A phenylalanine near the N terminus of the target, an ANR family transcriptional regulator from Vibrio, lies between the heavy chain (HC) and light chain (LC) of an antibody Fv and touches both. All structures and changes in binding described here come from computation, and none has been measured.

Target sequence: MNFSYLKSASIACELEKQHDWSEACEAWQSAFALAKEGSPQAHWAHARFEFCLGRVRSRRQCPVLKKQDMWHKRRVSG

Starting Fv: VH: QITLKESGPTLVKPTQTLTLTCTFSGFSFSSGVVIISWIRQPPGKALEWLASIFNSDVKLYNPSLKSRLTVTKDTSKNQVVLTMTNMDPVDTATYYCARYTRNGRAYWGQGTLVTVSS VL: DIQMTQSPSSLSTSVGDRVTITCRASQDVRRAVAWYQQKPGKAPKLLIYDASRLQSGVASRFSGSGSGTDFTFTISSLQPEDVATYFCQQVLYEPLTFGQGTKLEIK

In silico complex, binder last:
């Protein structure tokens, strides 16, 4: 198990509890980057990222929701 | 003000079980991300990480000592307890508890010397 | 286990001098390295985390750099109160491992 992953995931969980969805997305992205590729931790971080991202989009109340891929390995680079 | 203090026996006989308590103040397990770690230092030697416990109750153990270690928390008392079985003279060390914050700050207790001797 | 090899093991230098201590990890630890100061009879004090970030309340003469396997800790101008033993630690993978320490003294 990865100590730095667990710390980042813990931060993300606390941000979810506070409904700080955008910040939670960032913390899950950091946890994903720390997880070993293909691991259960990477899958979990990705799933939580997608969940939080859905909350961000709903909160913005956008008139038209953008289509997105069913699967994201990573946030947009650069 | 964040403080941590280790308490427990200072002398333990070989084969006995050591139980140490970390009592802290200035934060609680509801204070966001809370990680409490146990670290020891044999006299004149390097620090050795033993275990960590998260506010979520996730626990990590040093693999070389895993069969001998148990870490638990008592959220109502602001305490973390370390139990280490089958103590041996090589386990003589100063034992510390430490808190890591979400921003990477660390706060250490003063440590308690545990001597393992017949 | 990830071994942290620290050098030098001891160092004696003068007030005002630049001090450099290195730490090498046996595997890639990204930027998950911390540096500690420990004075005799005292608990370790965290100075640097995430390889280069300064802990709150720590003097700006302390700095760190590196990523991957090679890390450097620097005191830009040694002060008398900096006499201590310094340790690196990797915090990426359990067991969290420490360097053996560098004892810093003043001539």
């Amino acid at each position: 198990m990865n100590f730095s992953y667990l710390k980042s995931a813990s931060i993300a969980c606390e941000l979810e509890k506070q409904h700080d969805w955008s910040e939670a997305c960032e913390a899950w992205q950091s946890a994903f980057a720390l997880a070993k590729e293909g691991s259960p931790q990477a899958h979990w971080a990705h799933a939580r990222f997608e969940f939080c991202l859905g909350r961000v989009r709903s909160r913005r109340q956008c008139p038209v929701l953008k289509k997105q891929d069913m699967w994201h390995k990573r946030r947009v680079s650069g | 003000q964040i403080t941590l203090k280790e308490s427990g026996p200072t002398l333990v006989k070989p084969t006995q079980t050591l139980t140490l308590t970390c009592t802290f103040s200035g934060f609680s397990f509801s204070s966001g991300v809370v990680i409490i770690s146990w670290i020891r230092q044999p006299p004149g030697k390097a620090l050795e990480w033993l275990a960590s416990i998260f506010n979520s109750d996730v626990k990590l153990y040093n693999p070389s000592l895993k069969s001998r270690l148990t870490v638990t928390k008592d959220t109502s008392k602001n305490q973390v307890v370390l139990t280490m079985t089958n103590m041996d003279p090589v386990d003589t060390a100063t034992y510390y508890c430490a808190r890591y914050t979400r921003n990477g700050r660390a706060y250490w207790g003063q440590g308690t010397l545990v001597t393992v001797s017949s | 286990d990830i071994q942290m090899t620290q050098s030098p093991s001891s160092l004696s230098t003068s007030v005002g001098d630049r001090v450099t201590i290195t730490c090498r990890a046996s595997q890639d630890v990204r930027r998950a390295v911390a540096w500690y100061q420990q004075k005799p009879g005292k608990a370790p004090k965290l100075l640097i985390y995430d390889a280069s970030r300064l802990q709150s309340g720590v003097a700006s003469r302390f700095s760190g750099s590196g990523s991957g396997t090679d890390f450097t800790f620097t005191i830009s101008s040694l002060q008398p109160e900096d006499v201590a033993t310094y340790f690196c630690q990797q915090v990426l993978y359990e067991p969290l491992t420490f360097g053996q320490g560098t004892k810093l003294e003043i001539k």

Numbering runs sequentially along each chain and follows no antibody scheme. Binder residues are marked HC or LC, and unmarked residues belong to the target. Each mutant is made from, and compared with, the best design so far, called the parent.

LC Y93F removes the hydroxyl from a CDR-L3 tyrosine that rests against N2 in the target's N-terminal loop. The mutant is predicted to engage the target as strongly as the parent does, and is not retained. The phenylalanine keeps the N2 contact, suggesting that the hydroxyl contributes little.

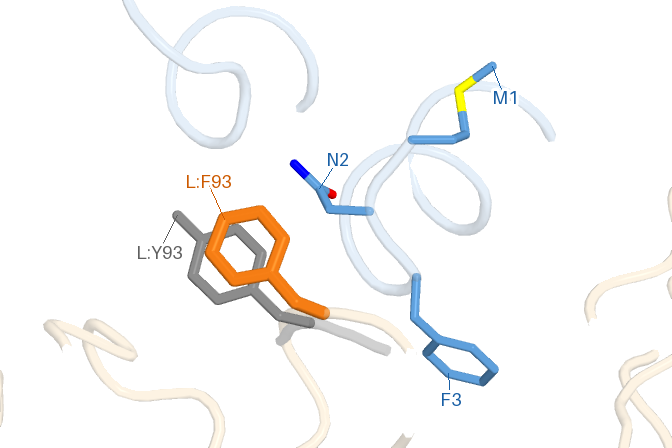
LC Y93F is shown with the old side chain in gray, the new one in orange, and target M1, N2 and F3 in blue. Throughout, dashed lines are the polar contacts of just the one model drawn; a bond that most other predictions lack is treated as absent in the text.

LC R30M/V91N replaces a CDR-L1 arginine that touches L34 and hydrogen-bonds to the A33 backbone, and a CDR-L3 valine whose backbone bonds to S4. After these mutations, the computed affinity is about the same, and the parent stays. The methionine keeps the L34 contact but loses the A33 bond. The asparagine preserves the S4 bond, as is plausible for an interaction made by the main chain.

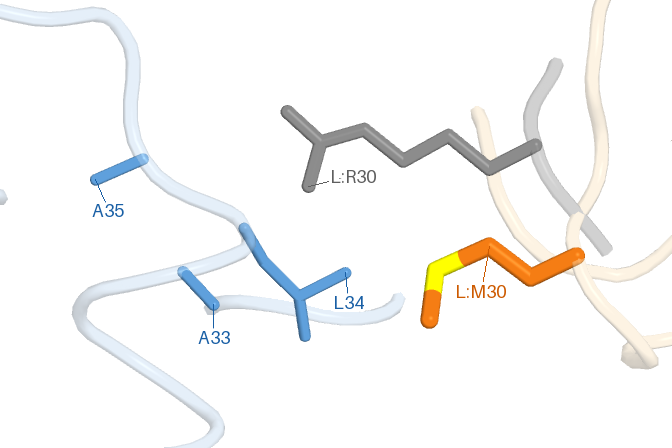
LC R30M is shown beside target A33, L34 and A35.

HC F54Y adds a hydroxyl to a CDR-H2 ring that lies against the helical residues F3 and L6. It yields a looser predicted binder. The mutant cannot be placed reliably on the target, so its contacts are unknown. One possibility is that this nonpolar patch accommodates a polar group poorly.

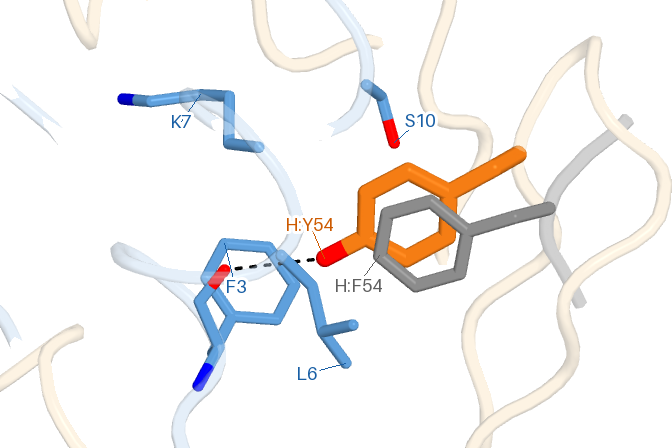
HC F54Y is shown with target F3, L6, K7 and S10.

HC V33W/V58Y puts aromatic rings in place of two valines, the first in CDR-H1 against S10 and I11, the second in CDR-H2 against L6. The predicted effect on binding is unfavorable. No dependable model of the complex emerges. The larger rings may crowd the helix, but neither mutation can be blamed individually.

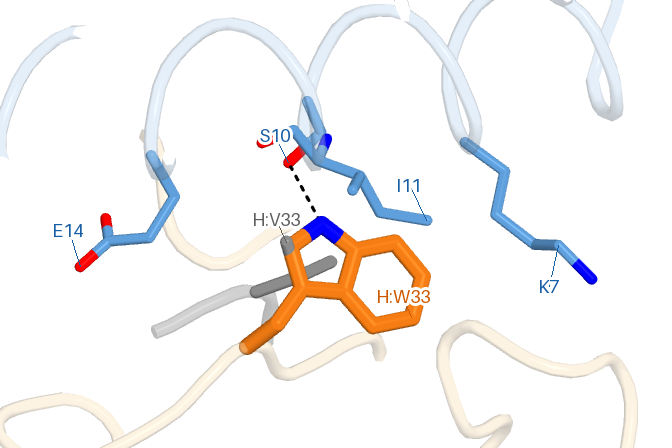
HC V33W is shown with target K7, S10, I11 and E14.

HC F54Q exchanges the ring that contacts F3 and L6 for a flexible amide. This mutant is predicted to engage the target less strongly than the parent does. Its binding geometry is uncertain, but together with the tyrosine result it suggests a preference for a wholly nonpolar ring here.

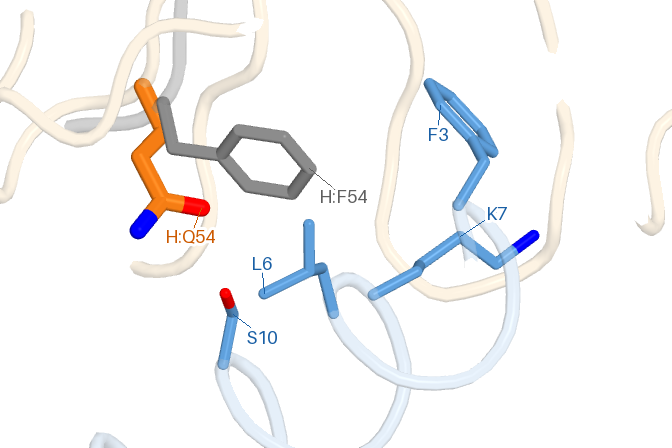
HC F54Q is overlaid on the parent's pose near target F3, L6, K7 and S10.

HC I35M replaces a branched CDR-H1 residue touching F3 and K7 with a longer, unbranched one. The modelled affinity is lower, and the new contacts cannot be assigned. Since both residues are hydrophobic, the shape of isoleucine probably matters.

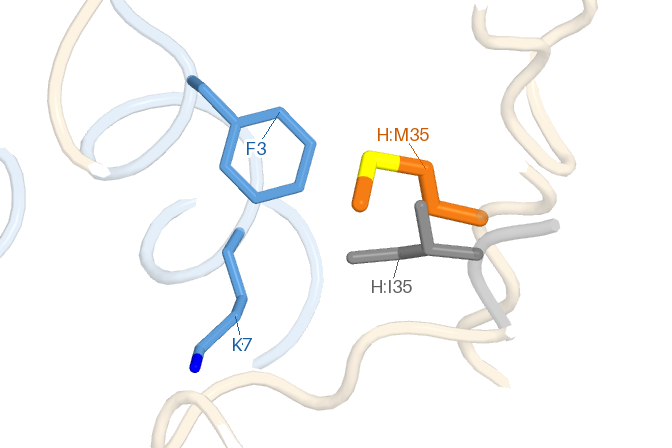
HC I35M is overlaid on the parent's pose near target F3 and K7.

HC F54I/LC R30L puts aliphatic side chains in place of the ring against F3 and L6 and the arginine that reaches A33 and L34. The pair is expected to yield a looser binder. Its placement is unresolved. Loss of the flat ring would fit the other results at HC 54, although LC R30L may also contribute.

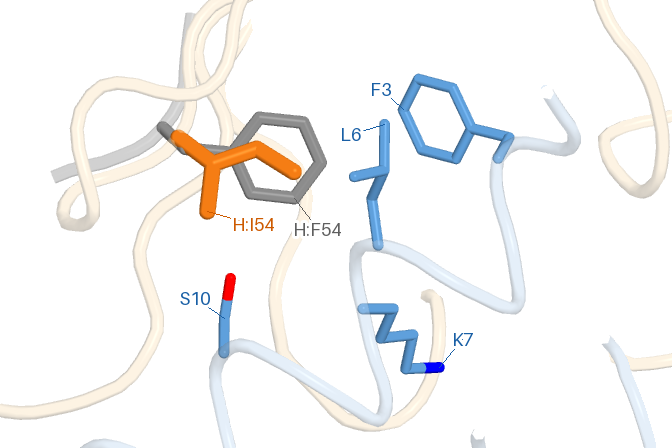
HC F54I is shown with target F3, L6, K7 and S10.

HC F54Y/LC L96I alters two neighbors of F3: the CDR-H2 ring, which also touches L6, and a CDR-L3 leucine. The computed effect on binding is unfavorable, with no trustworthy structure to interpret. HC F54Y already ranks lower alone, so this result says little about the isoleucine.

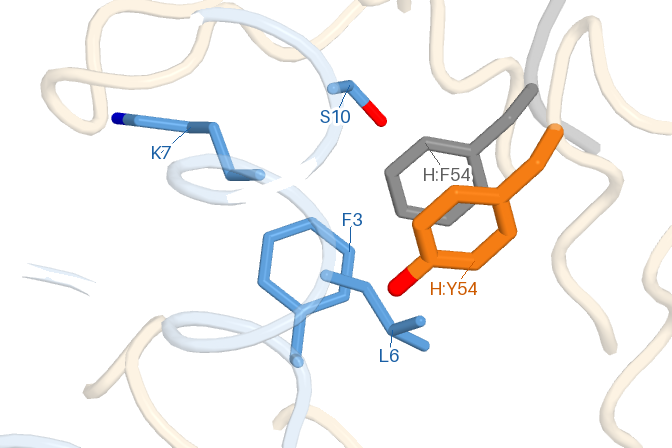
HC F54Y is overlaid on the parent's pose near target F3, L6, K7 and S10.

HC G32I/LC A32G enlarges a CDR-H1 glycine that grazes E14 and trims a CDR-L1 alanine in marginal contact with S4. The mutant is predicted to engage the target less strongly than the parent does. Its orientation is uncertain, and such slight original contacts do not explain the loss. Removing or introducing glycine could alter the conformation of either loop.

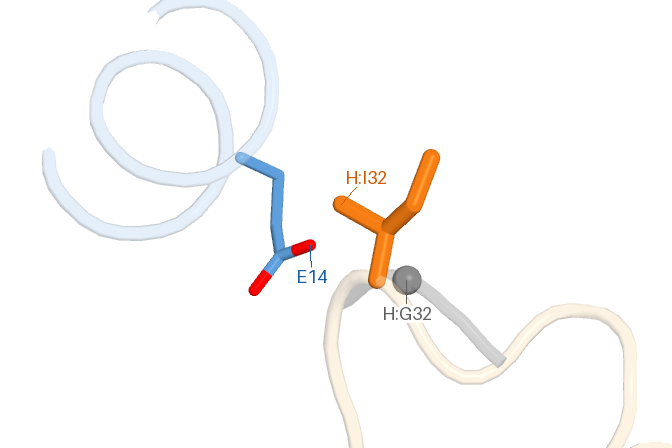
HC G32I is overlaid on the parent's pose near target E14.

LC E94Y replaces a CDR-L3 glutamate that lies against M1 and hydrogen-bonds to its backbone. After this mutation, the predicted affinity is lower. The complex is too uncertain to show contacts, but a bulky ring may be unable to keep that bond at the target's terminus.

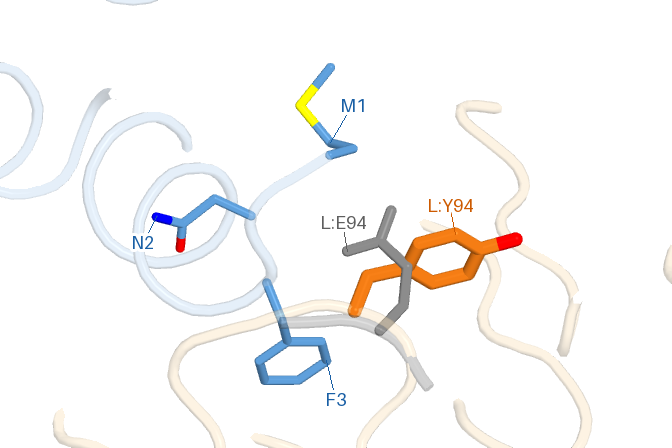
LC E94Y is overlaid on the parent's pose near target M1, N2 and F3.

LC Y93H substitutes a smaller, polar ring for the tyrosine against N2. It yields a binder predicted to be roughly equivalent to the parent, which is still the starting design. The histidine keeps the N2 contact and adds a hydrogen bond to the M1 backbone. That bond may do little more than replace one to water.

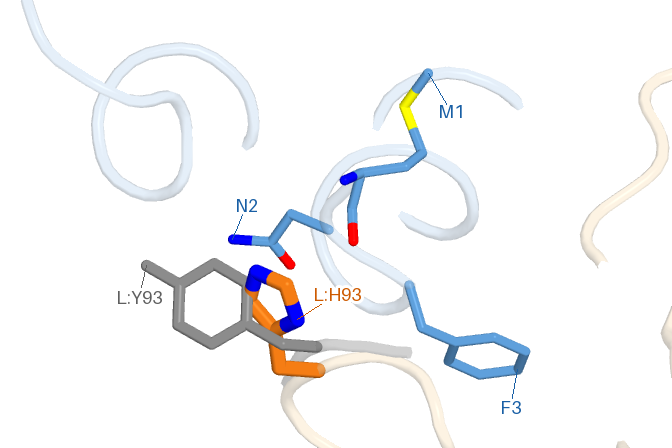
LC Y93H is shown with target M1, N2 and F3.

LC L92Y changes a CDR-L3 leucine whose contact with the target is a main-chain hydrogen bond to the F3 backbone. The predicted effect on binding is favorable, and the mutant becomes the parent. The tyrosine keeps that bond, adds a similar one with S4, rests against N2 and L34, and hydrogen-bonds to N2 and the L34 backbone. Nearby, LC Y93 gains contact with M1, and the backbone of LC E94 pairs with that of M1. The ring probably helps by bridging two segments of the target and settling CDR-L3 along the N terminus.

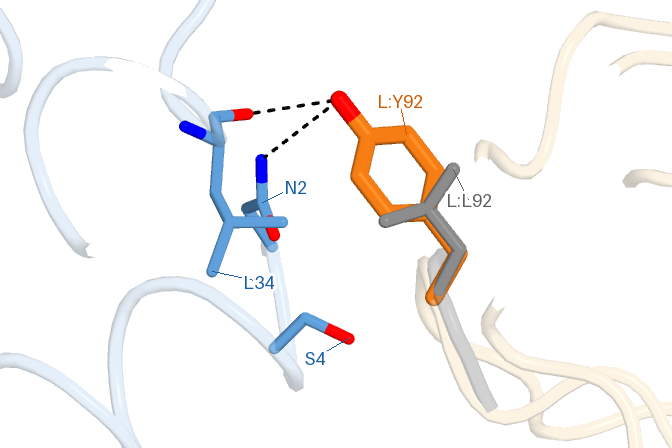
LC L92Y is shown with target N2, S4 and L34.

LC E94T shortens and neutralizes the glutamate, which now touches M1 and bonds to its backbone through both side chain and main chain. The mutant is predicted to engage the target far more strongly than the parent does, and is carried forward. Threonine preserves these interactions and adds contact with F3, while LC Y92 loses its hydrogen bond to N2. A compact residue with both hydroxyl and methyl groups seems to suit this mix of backbone and nonpolar surface better than glutamate or tyrosine does.

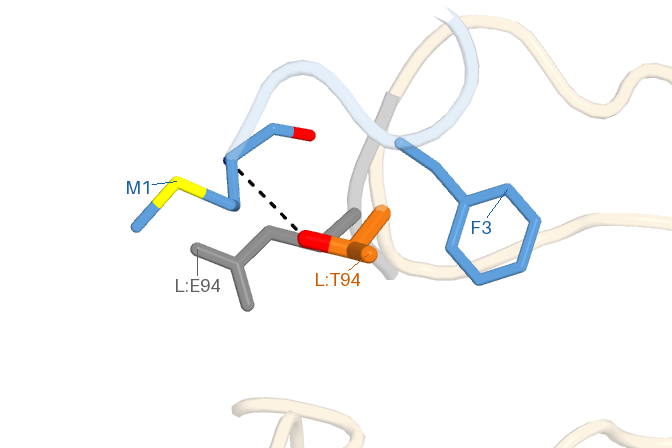
LC E94T is shown with target M1 and F3.

HC V58L/LC V91S lengthens a CDR-H2 valine that has no consistent target contact in this parent, and puts serine in place of the valine whose backbone bonds to S4. The computed affinity is higher, and both mutations are kept. The leucine reaches L6 and the serine retains the S4 bond. HC F54 also gains contact with S10, and LC Y92 with S4. Longer reach on one side and reduced bulk on the other may both help, but their effects are not separated.

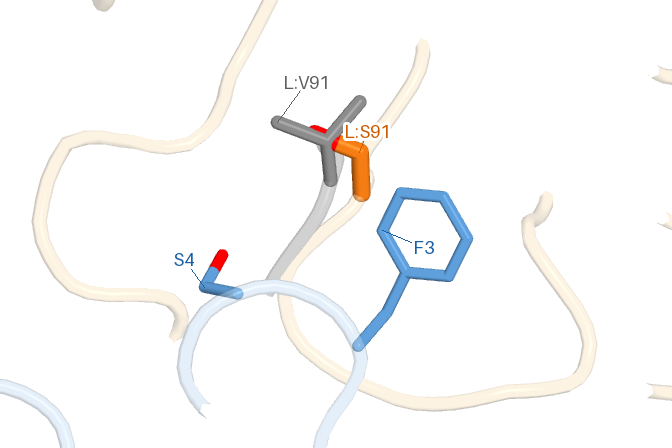
LC V91S is shown with target F3 and S4.

LC A32V enlarges the CDR-L1 alanine that only brushes S4. It yields a binder predicted to be about equivalent to the parent, and is not retained. The valine now sits against S4, but LC Y92 loses its packing against N2 and S4, so gain and loss may cancel.

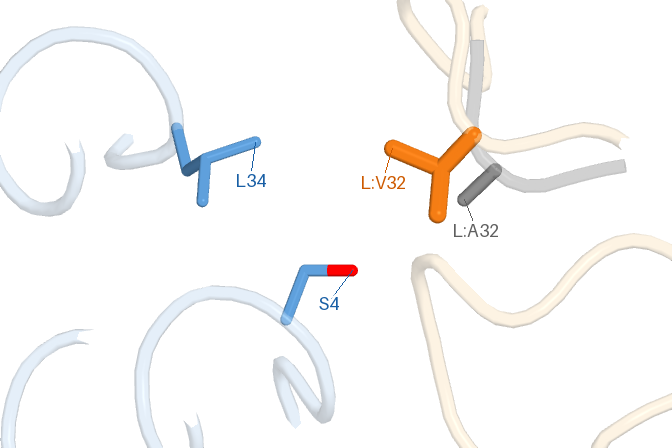
LC A32V is shown with target S4 and L34.

The best design overall carries HC V58L and LC V91S/L92Y/E94T. Its predicted binding is far better than that of the starting Fv, and its interface is modelled with moderate confidence.

Final Fv: VH: QITLKESGPTLVKPTQTLTLTCTFSGFSFSSGVVIISWIRQPPGKALEWLASIFNSDLKLYNPSLKSRLTVTKDTSKNQVVLTMTNMDPVDTATYYCARYTRNGRAYWGQGTLVTVSS VL: DIQMTQSPSSLSTSVGDRVTITCRASQDVRRAVAWYQQKPGKAPKLLIYDASRLQSGVASRFSGSGSGTDFTFTISSLQPEDVATYFCQQSYYTPLTFGQGTKLEIK

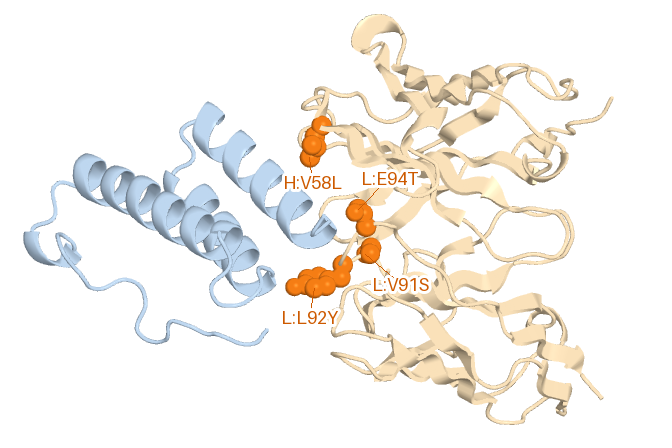
The final complex is shown with the target in pale blue, the binder in pale orange, and side chains that differ from the start as orange spheres.

The predictions favor a binder that covers the target's first helix with hydrophobic side chains and hydrogen-bonds to its N-terminal backbone. HC I35, HC F54, HC L60 and LC L96 surround F3, while HC V33 and HC R102 extend the interface to I11. Among the residues tried, phenylalanine is preferred at HC 54 and isoleucine at HC 35. In CDR-L3, the predictions favor a tyrosine at LC 92 that spans N2 and L34, and a compact threonine at LC 94 against M1 and F3. Leucine at HC 58 and serine at LC 91 are favored as a pair, and LC 93 accepts each ring tested.

The predictions argue against polar groups at HC 54, methionine at HC 35, a bulky ring at LC 94, and large aromatics at HC 33 and HC 58 together. They also disfavor the combined glycine changes at HC 32 and LC 32. An added contact does not by itself improve predicted binding, particularly when a neighboring residue loses contacts in exchange.